Nanobody substitutions against a Bifidobacterium crudilactis transcriptional regulator

The starting design is a 124-residue nanobody modelled against a transcriptional regulator from Bifidobacterium crudilactis, with all three CDR loops touching the target. Every structure and outcome here is computed rather than measured. Numbering runs sequentially along each chain, without an antibody scheme.

Target, possibly a single domain: MTSSEDYVTYVMDQARGPWALRQRKMFGDFMVYVNDRPILLLCDDQTFVKIVPQLDGLMKDAACAAPYAGAKKHYILDVDDAEHVRRVLSVLEPITPLPKARKRRT

Starting nanobody: QVQLVESGGSLVQPGGSLRLSCAASGRTSSIRVVGWFRQAPGKEREFVAAIRWSGGATNYADSAKGRFTLSRDNTKNTVYLQMNSLKPDDTAVYYCAAVGPEDYYDFYGNKGYWGQGTQVTVSS

Folding the sequences together gives this model.
């Protein structure tokens, strides 16, 4: 099963803040990018973020699960709490590297 | 420890068809997504199409929709890209790429396993 486009739209609305958001279709999932950084993974109408020490306090009560077979556990983000979402993204955006895509060349 | 070998690139006239093959070998059970990128001279590498290794979910770039079809032969660990209605703008080196679960977030980037590329030239 895939995440619905209605769910993706909702998550992006809740994640609005002082950053550019875009989404990209994955392979049964969606990725939401924050300033071109791949941060929110949307699987089965749930939203996952990577477990990092910088989130230990903010996410101390969050459920954890693997978003797909073979993945490490992730925090499950409560997207209904938009203020919480913005705080989480404020932590993750500066510490998440940009994808390493080459602009040209072989 | 996955190796990808592309084949099938050729010179073809506009409106023609080609089928590219990507044969995977090695630890192929570790693949989550496999697909195709292309790069024309002087342009950035761009995504063409990919398929989830298990379950067959696909994604196609807008430039490929309606003309290109991915398929997988499970018995041969091979992914095919059937390219129809080829245009001069499709001229490029086509690369097969694959990622495992650990690199899934960055499939559209440079992570994972890459083949050497196969040249497709569409010219009259």
């Amino acid at each position: 099963m895939t995440s619905s486009e209605d769910y993706v739209t909702y998550v992006m609305d809740q994640a609005r803040g002082p950053w550019a958001l875009r989404q990209r279709k994955m392979f049964g999932d969606f990725m939401v990018y924050v300033n071109d950084r791949p941060i929110l993974l949307l699987c089965d109408d749930q939203t996952f973020v990577k477990i990092v020490p910088q989130l230990d306090g903010l996410m101390k009560d969050a459920a954890c699960a693997a978003p797909y077979a073979g993945a490490k556990k992730h925090y499950i983000l409560d997207v209904d709490d938009a203020e919480h979402v913005r705080r989480v993204l404020s932590v993750l955006e500066p510490i998440t590297p940009l994808p390493k895509a080459r602009k040209r060349r072989t | 420890q996955v190796q990808l070998v592309e084949s099938g690139g050729s010179l073809v006239q506009p409106g023609g068809s080609l089928r590219l093959s990507c044969a995977a070998s090695g630890r192929t059970s570790s693949i989550r997504v496999v697909g195709w990128f292309r790069q024309a001279p002087g342009k950035e590498r761009e995504f063409v199409a990919a398929i989830r290794w298990s379950g067959g979910a696909t994604n196609y770039a807008d430039s490929a929709k309606g003309r290109f079809t991915l398929s997988r032969d499970n018995t041969k660990n091979t992914v095919y890209l059937q390219m129809n209605s080829l245009k001069p703008d499709d001229t490029a080196v086509y690369y097969c790429a694959a990622v495992g679960p650990e690199d899934y977030y960055d499939f559209y980037g440079n992570k994972g396993y890459w083949g050497q590329g196969t040249q497709v030239t569409v010219s009259s």

The nanobody surrounds target Phe27 with Val33 from CDR1, Ala50, Arg52, Ala57 and Asn59 from CDR2, and Tyr104, Phe107 and Tyr108 from CDR3. Target Asp29 forms a salt bridge with Arg32 of CDR1 and a hydrogen bond with Tyr104. Other CDR3 residues reach the target's strands and its loops around Tyr68 and Lys100. Each candidate is built from, and compared with, the best design so far, called the template.

The first candidate, A57P/Y104F/Y105R, ranks worse than the starting design and cannot be placed reliably on the target. Phe104 lacks the hydroxyl suited to bonding with target Asp29, Arg105 puts a charge where tyrosine lay against target Met31, Pro38 and Leu41, and Pro57 constrains CDR2 beside target Phe27. Any of these could be responsible.

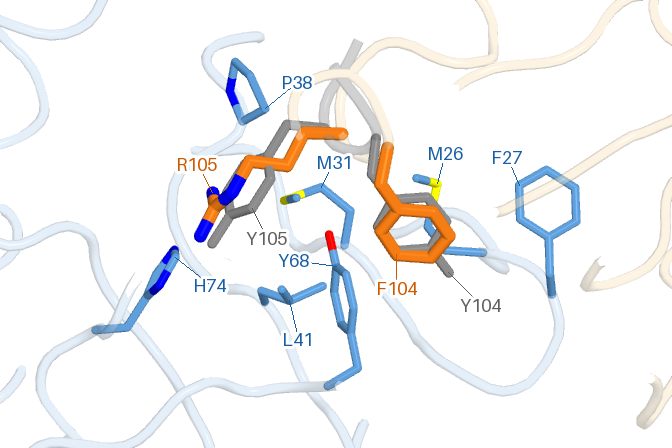
Y105R and Y104F near target Phe27, Met31 and Leu41, with old side chains gray, new ones orange and target residues blue. Throughout, dashed lines are the polar contacts of just the one model drawn; only those that persist from model to model count as bonds in the text.

V34I/Y105W/Y108F is predicted to bind better and becomes the template. The pose shifts, and Trp105 lies against target Met26, Phe30, Met31, Leu41 and Cys43, hydrogen bonding to Tyr68 instead of His74. Phe108 keeps the tyrosine's packing but loses its bond to the backbone of target Lys25, while Ile34 in CDR1 makes no lasting contact. Nanobody Arg52 gains a salt bridge to target Asp29. The larger indole plausibly suits this hydrophobic surface, though no substitution is isolated.

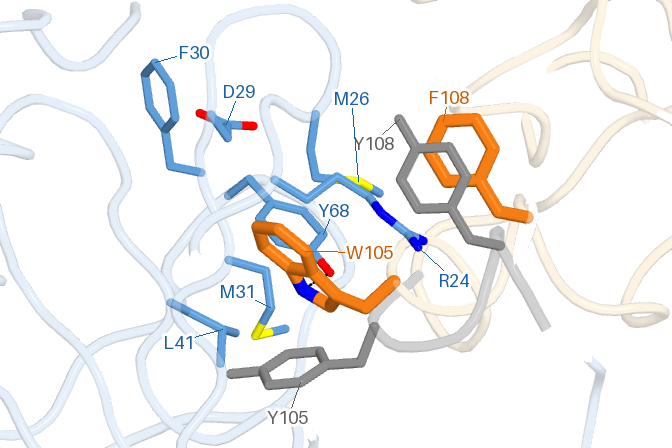
Y105W and Y108F with target Arg24, Met26, Met31, Leu41 and Tyr68.

With Y104R, predicted binding is greatly reduced, and no dependable pose remains. The tyrosine fits among target Met26, Phe27 and Tyr68 while hydrogen bonding to Asp29. Arginine could in principle pair with that aspartate, so the result suggests that the site needs a flat ring more than a complementary charge.

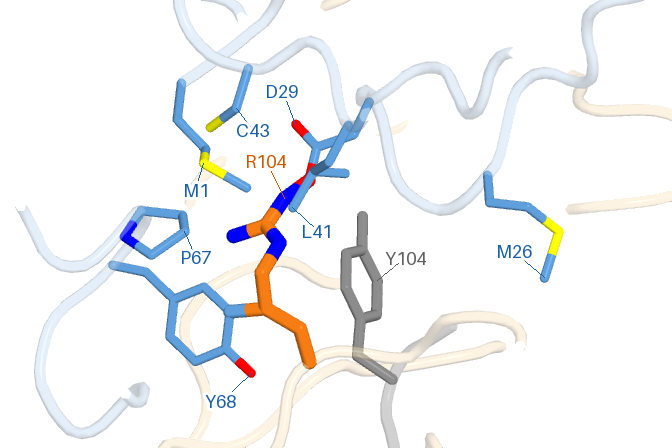
Y104R beside target Met26, Asp29 and Tyr68.

E102D/Y104F/W105F also ranks far worse, leaving the binding mode unresolved. Nanobody Glu102 had no persistent contact to lose. The phenylalanines keep both positions aromatic but cannot make the side-chain hydrogen bonds available to Tyr104 and Trp105, which bonded to target Asp29 and Tyr68 respectively. Aromatic character alone may be insufficient here.

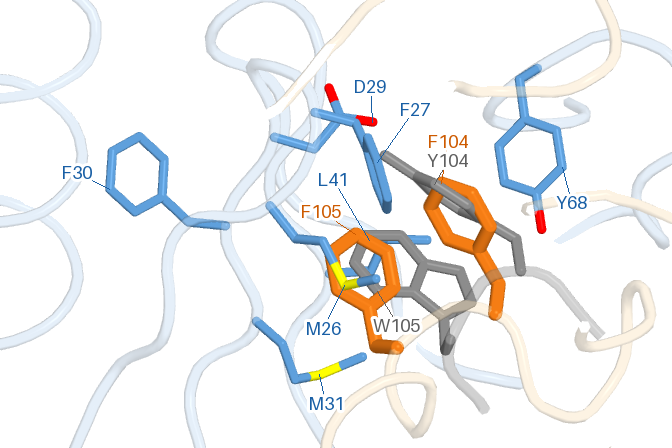
W105F and Y104F among target Met26, Asp29, Leu41 and Tyr68.

The CDR3 candidate P101V/F108L/G109N is predicted to bind much worse and has no settled position. Pro101 made a backbone hydrogen bond to target Tyr68, and Phe108 covered target Arg24, Met26 and Phe27. Leucine offers less flat surface, and replacing both a proline and a glycine may reshape the loop.

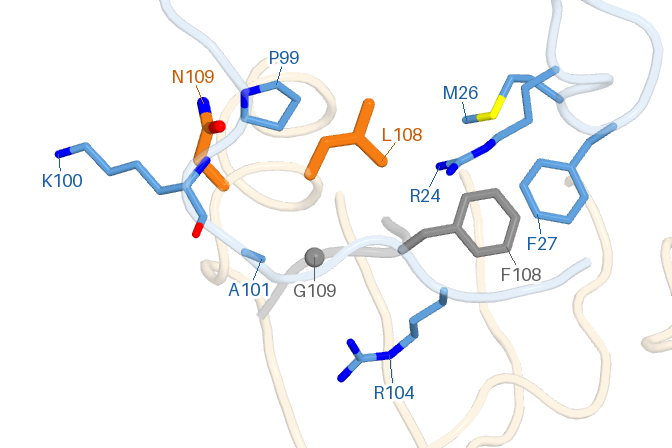
F108L and G109N overlaid on the template's pose, near target Arg24, Met26 and Lys100.

For V33R/I51M/W105L, predicted binding is again sharply reduced, with no trustworthy placement. Arg33 brings a long, charged side chain to where valine met target Phe27, and Leu105 is probably too small to cover tryptophan's patch. Ile51 in CDR2 only grazed target Phe27, so contacts say little about its replacement.

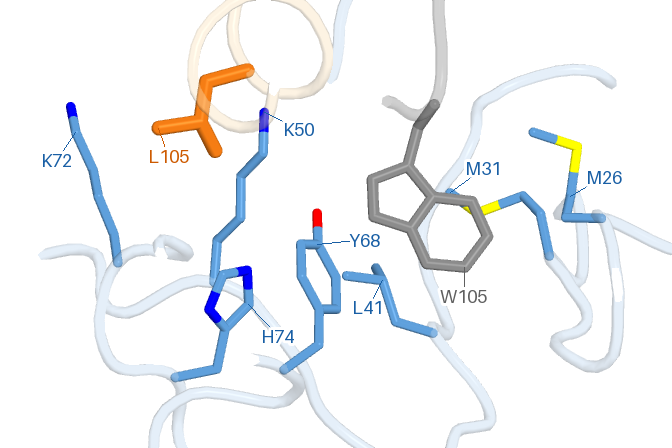
W105L overlaid on the template's pose, near target Met31, Leu41 and Tyr68.

Y104L/F108Y ranks far worse, and its pose is uncertain. Tyr108 merely restores the starting residue, which makes Leu104 the likelier cause: it has neither a ring for target Phe27 and Tyr68 nor a donor for Asp29.

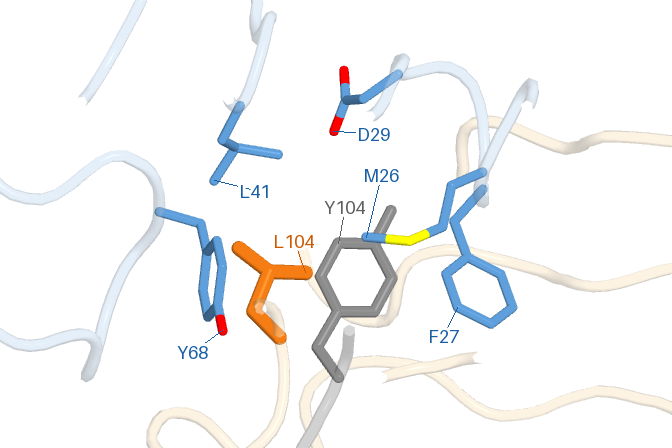
Y104L beside target Phe27, Asp29 and Tyr68.

R52D/P101M/Y104K is predicted to bind much worse, with no clear docking arrangement. Asp52 turns a salt-bridge partner of target Asp29 into a like charge, Met101 removes the proline's constraint near target Tyr68 and Gly70, and Lys104 gives up the ring. Their separate effects cannot be distinguished.

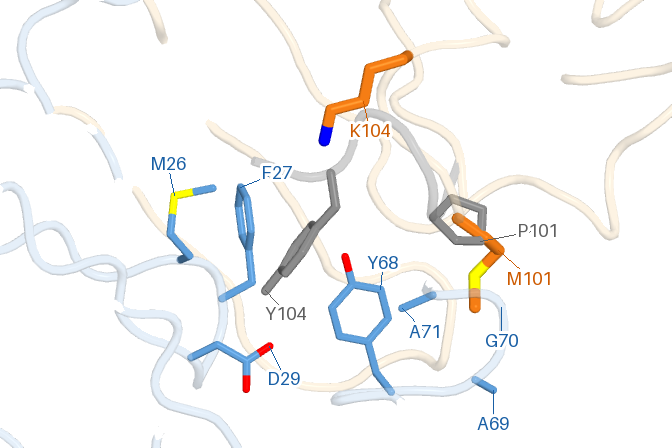
Y104K and P101M overlaid on the template's pose, near target Asp29, Tyr68 and Gly70.

R32L ranks far better and is carried forward as the template. This CDR1 position loses its salt bridge to target Asp29 but stays against Tyr68. As the pose shifts, nanobody Tyr104 reaches target Leu41, and Trp105 trades target Met26, Asp29 and Phe30 for Ile39 and Val49. Asp29 still has partners in nanobody Arg52 and Tyr104, so the lost bridge may have been redundant, and a compact hydrophobic neighbour for Tyr68 may let CDR3 settle better.

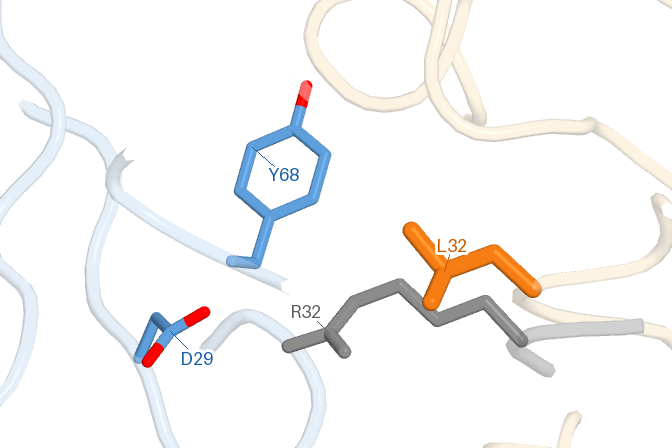
R32L next to target Asp29 and Tyr68.

On this template, Y104R is predicted to bind far worse, and the nanobody cannot be positioned with confidence. The tyrosine now lies against target Met26, Leu41 and Tyr68 and still bonds to Asp29. Even with Arg32 gone, a flexible cation seems a poor match for this largely hydrophobic site.

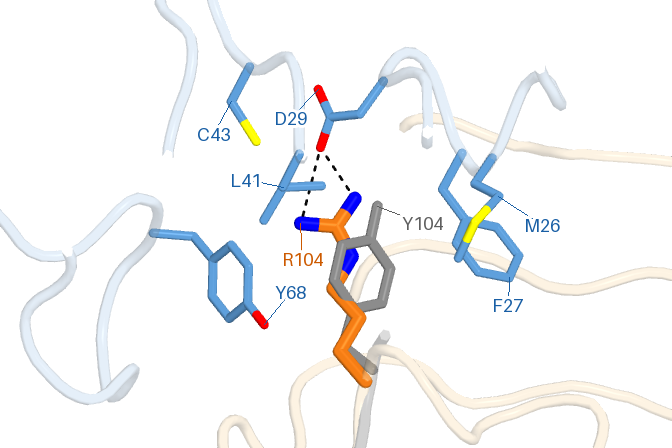
Y104R with target Met26, Asp29, Leu41 and Tyr68.

Predicted binding is greatly reduced by R52K. Lysine preserves the salt bridge to target Asp29 and the contact with Phe27, but loses arginine's hydrogen bond to the Phe27 backbone. Nanobody Phe108 also lets go of target Phe27, and Asn110 of target Ala101. In this pose, arginine's branched tip appears to do something that charge alone cannot.

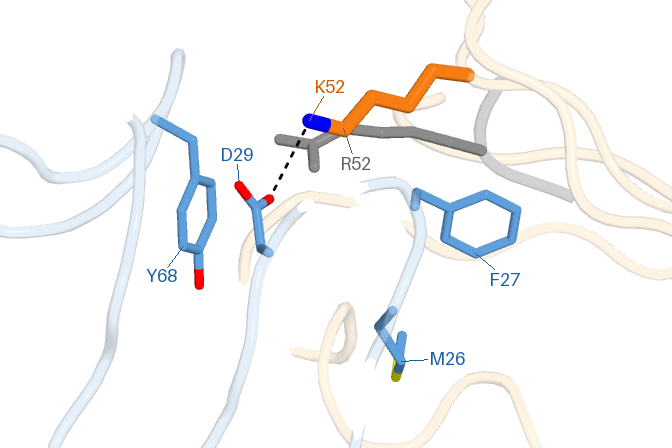
R52K beside target Phe27 and Asp29.

G109S/N110E ranks better and becomes the template. Ser109 rests against target Pro99, which glycine only brushed. Asn110 had a backbone bond to target Lys100 and lay along Lys100 to Arg102, whereas Glu110 makes a backbone hydrogen bond to Arg102. An acidic residue may suit this basic stretch, although no salt bridge appears and the two substitutions are not tested apart.

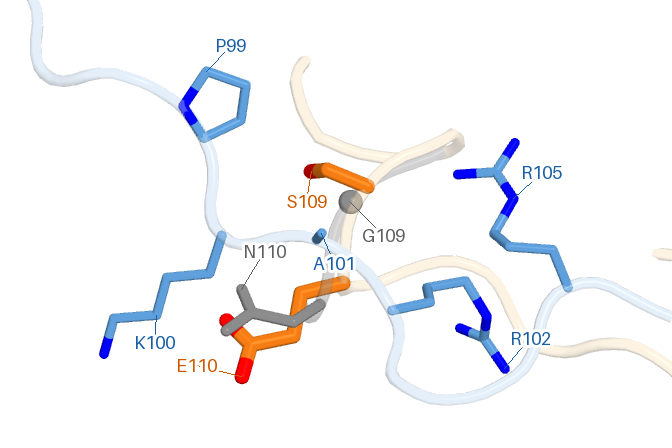
N110E and G109S along target Pro99, Lys100 and Arg102.

K111Y/G112A ranks far worse and yields no reliable complex. At this end of CDR3, Lys111 only skimmed target Arg102, while Gly112 hydrogen bonded to it through the backbone. Alanine may disfavor the conformation that bond needs, or the bulky tyrosine may interfere.

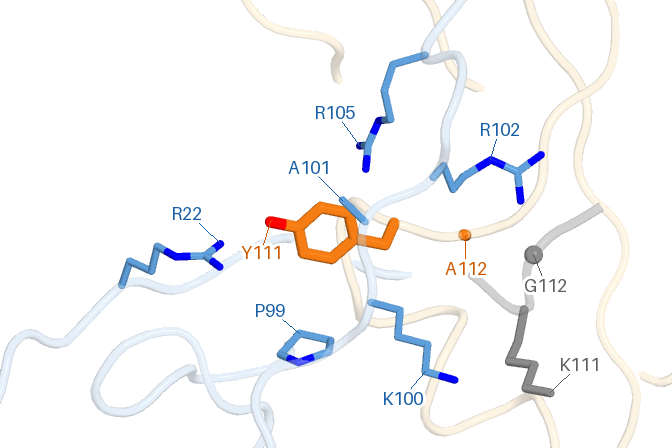
K111Y and G112A overlaid on the template's pose, near target Lys100 and Arg102.

With R52S, predicted binding is essentially unchanged, and the template keeps arginine. In this template Arg52 has only a glancing contact with target Tyr68, and serine has an equally faint one with Phe27. The contrast with R52K suggests that position 52 matters only in poses where it engages the target's Phe27 and Asp29.

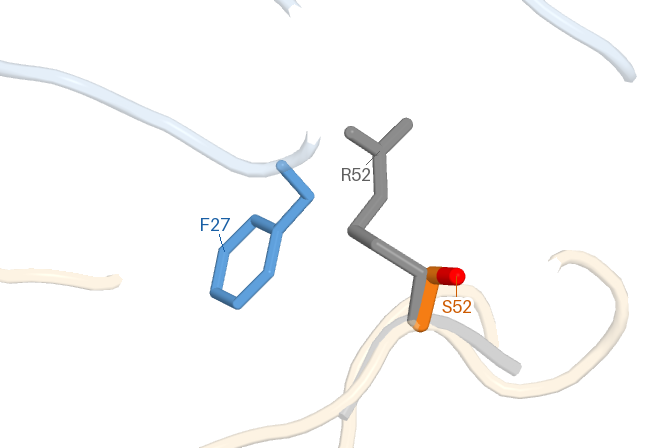
R52S near target Phe27, with the template overlaid on the candidate's pose.

A97W/S109Y is predicted to bind much worse. Tyr109 keeps the contact with target Pro99 and adds a hydrogen bond to target Arg22, so the contacts do not explain the drop. Position 97 stays clear of the target with either residue, but a tryptophan at the base of CDR3 might crowd the nanobody itself.

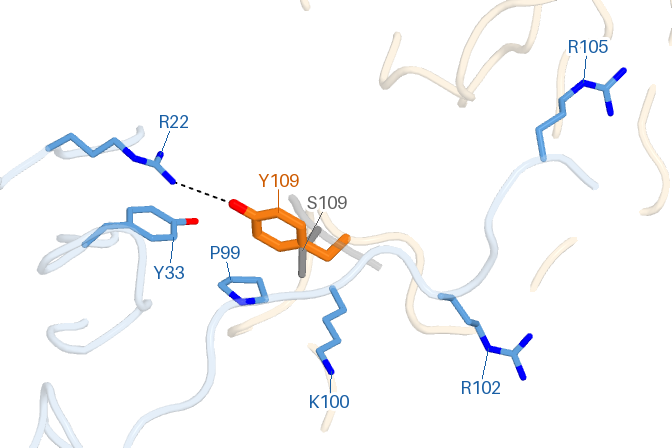
S109Y with target Arg22 and Pro99.

R52G/Y104H/F108L ranks far worse, without a credible pose. Histidine is smaller than tyrosine and may not both reach target Asp29 and fill the space by Met26 and Tyr68. Leu108 removes the ring against target Arg24 and Met26. Gly52 forfeits little contact, though it could loosen CDR2.

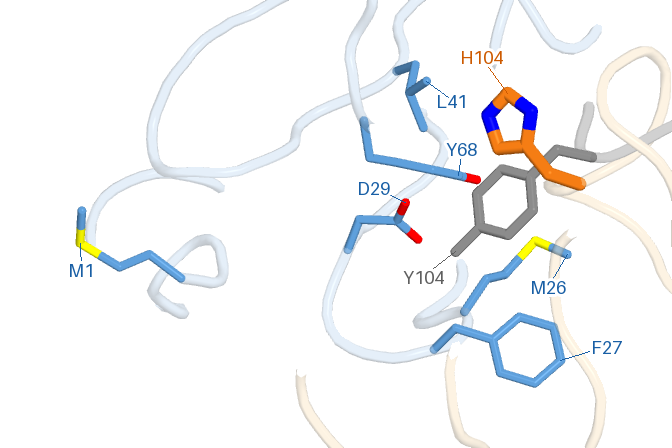
Y104H among target Met26, Phe27, Asp29 and Tyr68.

The best design overall carries R32L/V34I/Y105W/Y108F/G109S/N110E. It ranks far better than the starting design, and its interface is predicted with confidence.

Final nanobody: QVQLVESGGSLVQPGGSLRLSCAASGRTSSILVIGWFRQAPGKEREFVAAIRWSGGATNYADSAKGRFTLSRDNTKNTVYLQMNSLKPDDTAVYYCAAVGPEDYWDFFSEKGYWGQGTQVTVSS

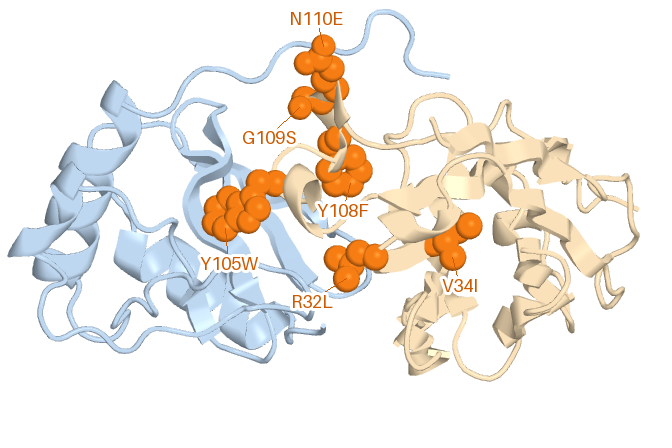
The final complex, with the target pale blue, the nanobody pale orange and side chains that differ from the start as orange spheres.

The predictions favor a binder with an aromatic CDR3. Tyr104 supplies a ring for target Met26, Phe27 and Tyr68 together with a hydrogen bond to Asp29, and every candidate replacing it ranks worse, although only arginine is tested alone. Position 105 appears to want a broad hydrophobic ring, with tryptophan finally spanning target Met31, Pro38, Ile39, Leu41, Val49, Lys50 and His74. Phe108 covers target Arg24 and Met26, while Val33, Ala50 and Phe107 give target Phe27 nonpolar surroundings.

Beside target Tyr68, the models favor nanobody Pro101 and a hydrophobic leucine over arginine at position 32. Along target Pro99 to Arg102, they favor a small Ser109, backbone hydrogen bonds from Glu110 and Gly112, and packing from framework Trp114. Position 52 tolerates serine once it has disengaged, but lysine is a poor stand-in while it is engaged. On these predictions, it is best to avoid charged or smaller side chains at 104 and 105, leucine at 108 and added bulk at the base of CDR3, bearing in mind that most of those changes are seen only in combination.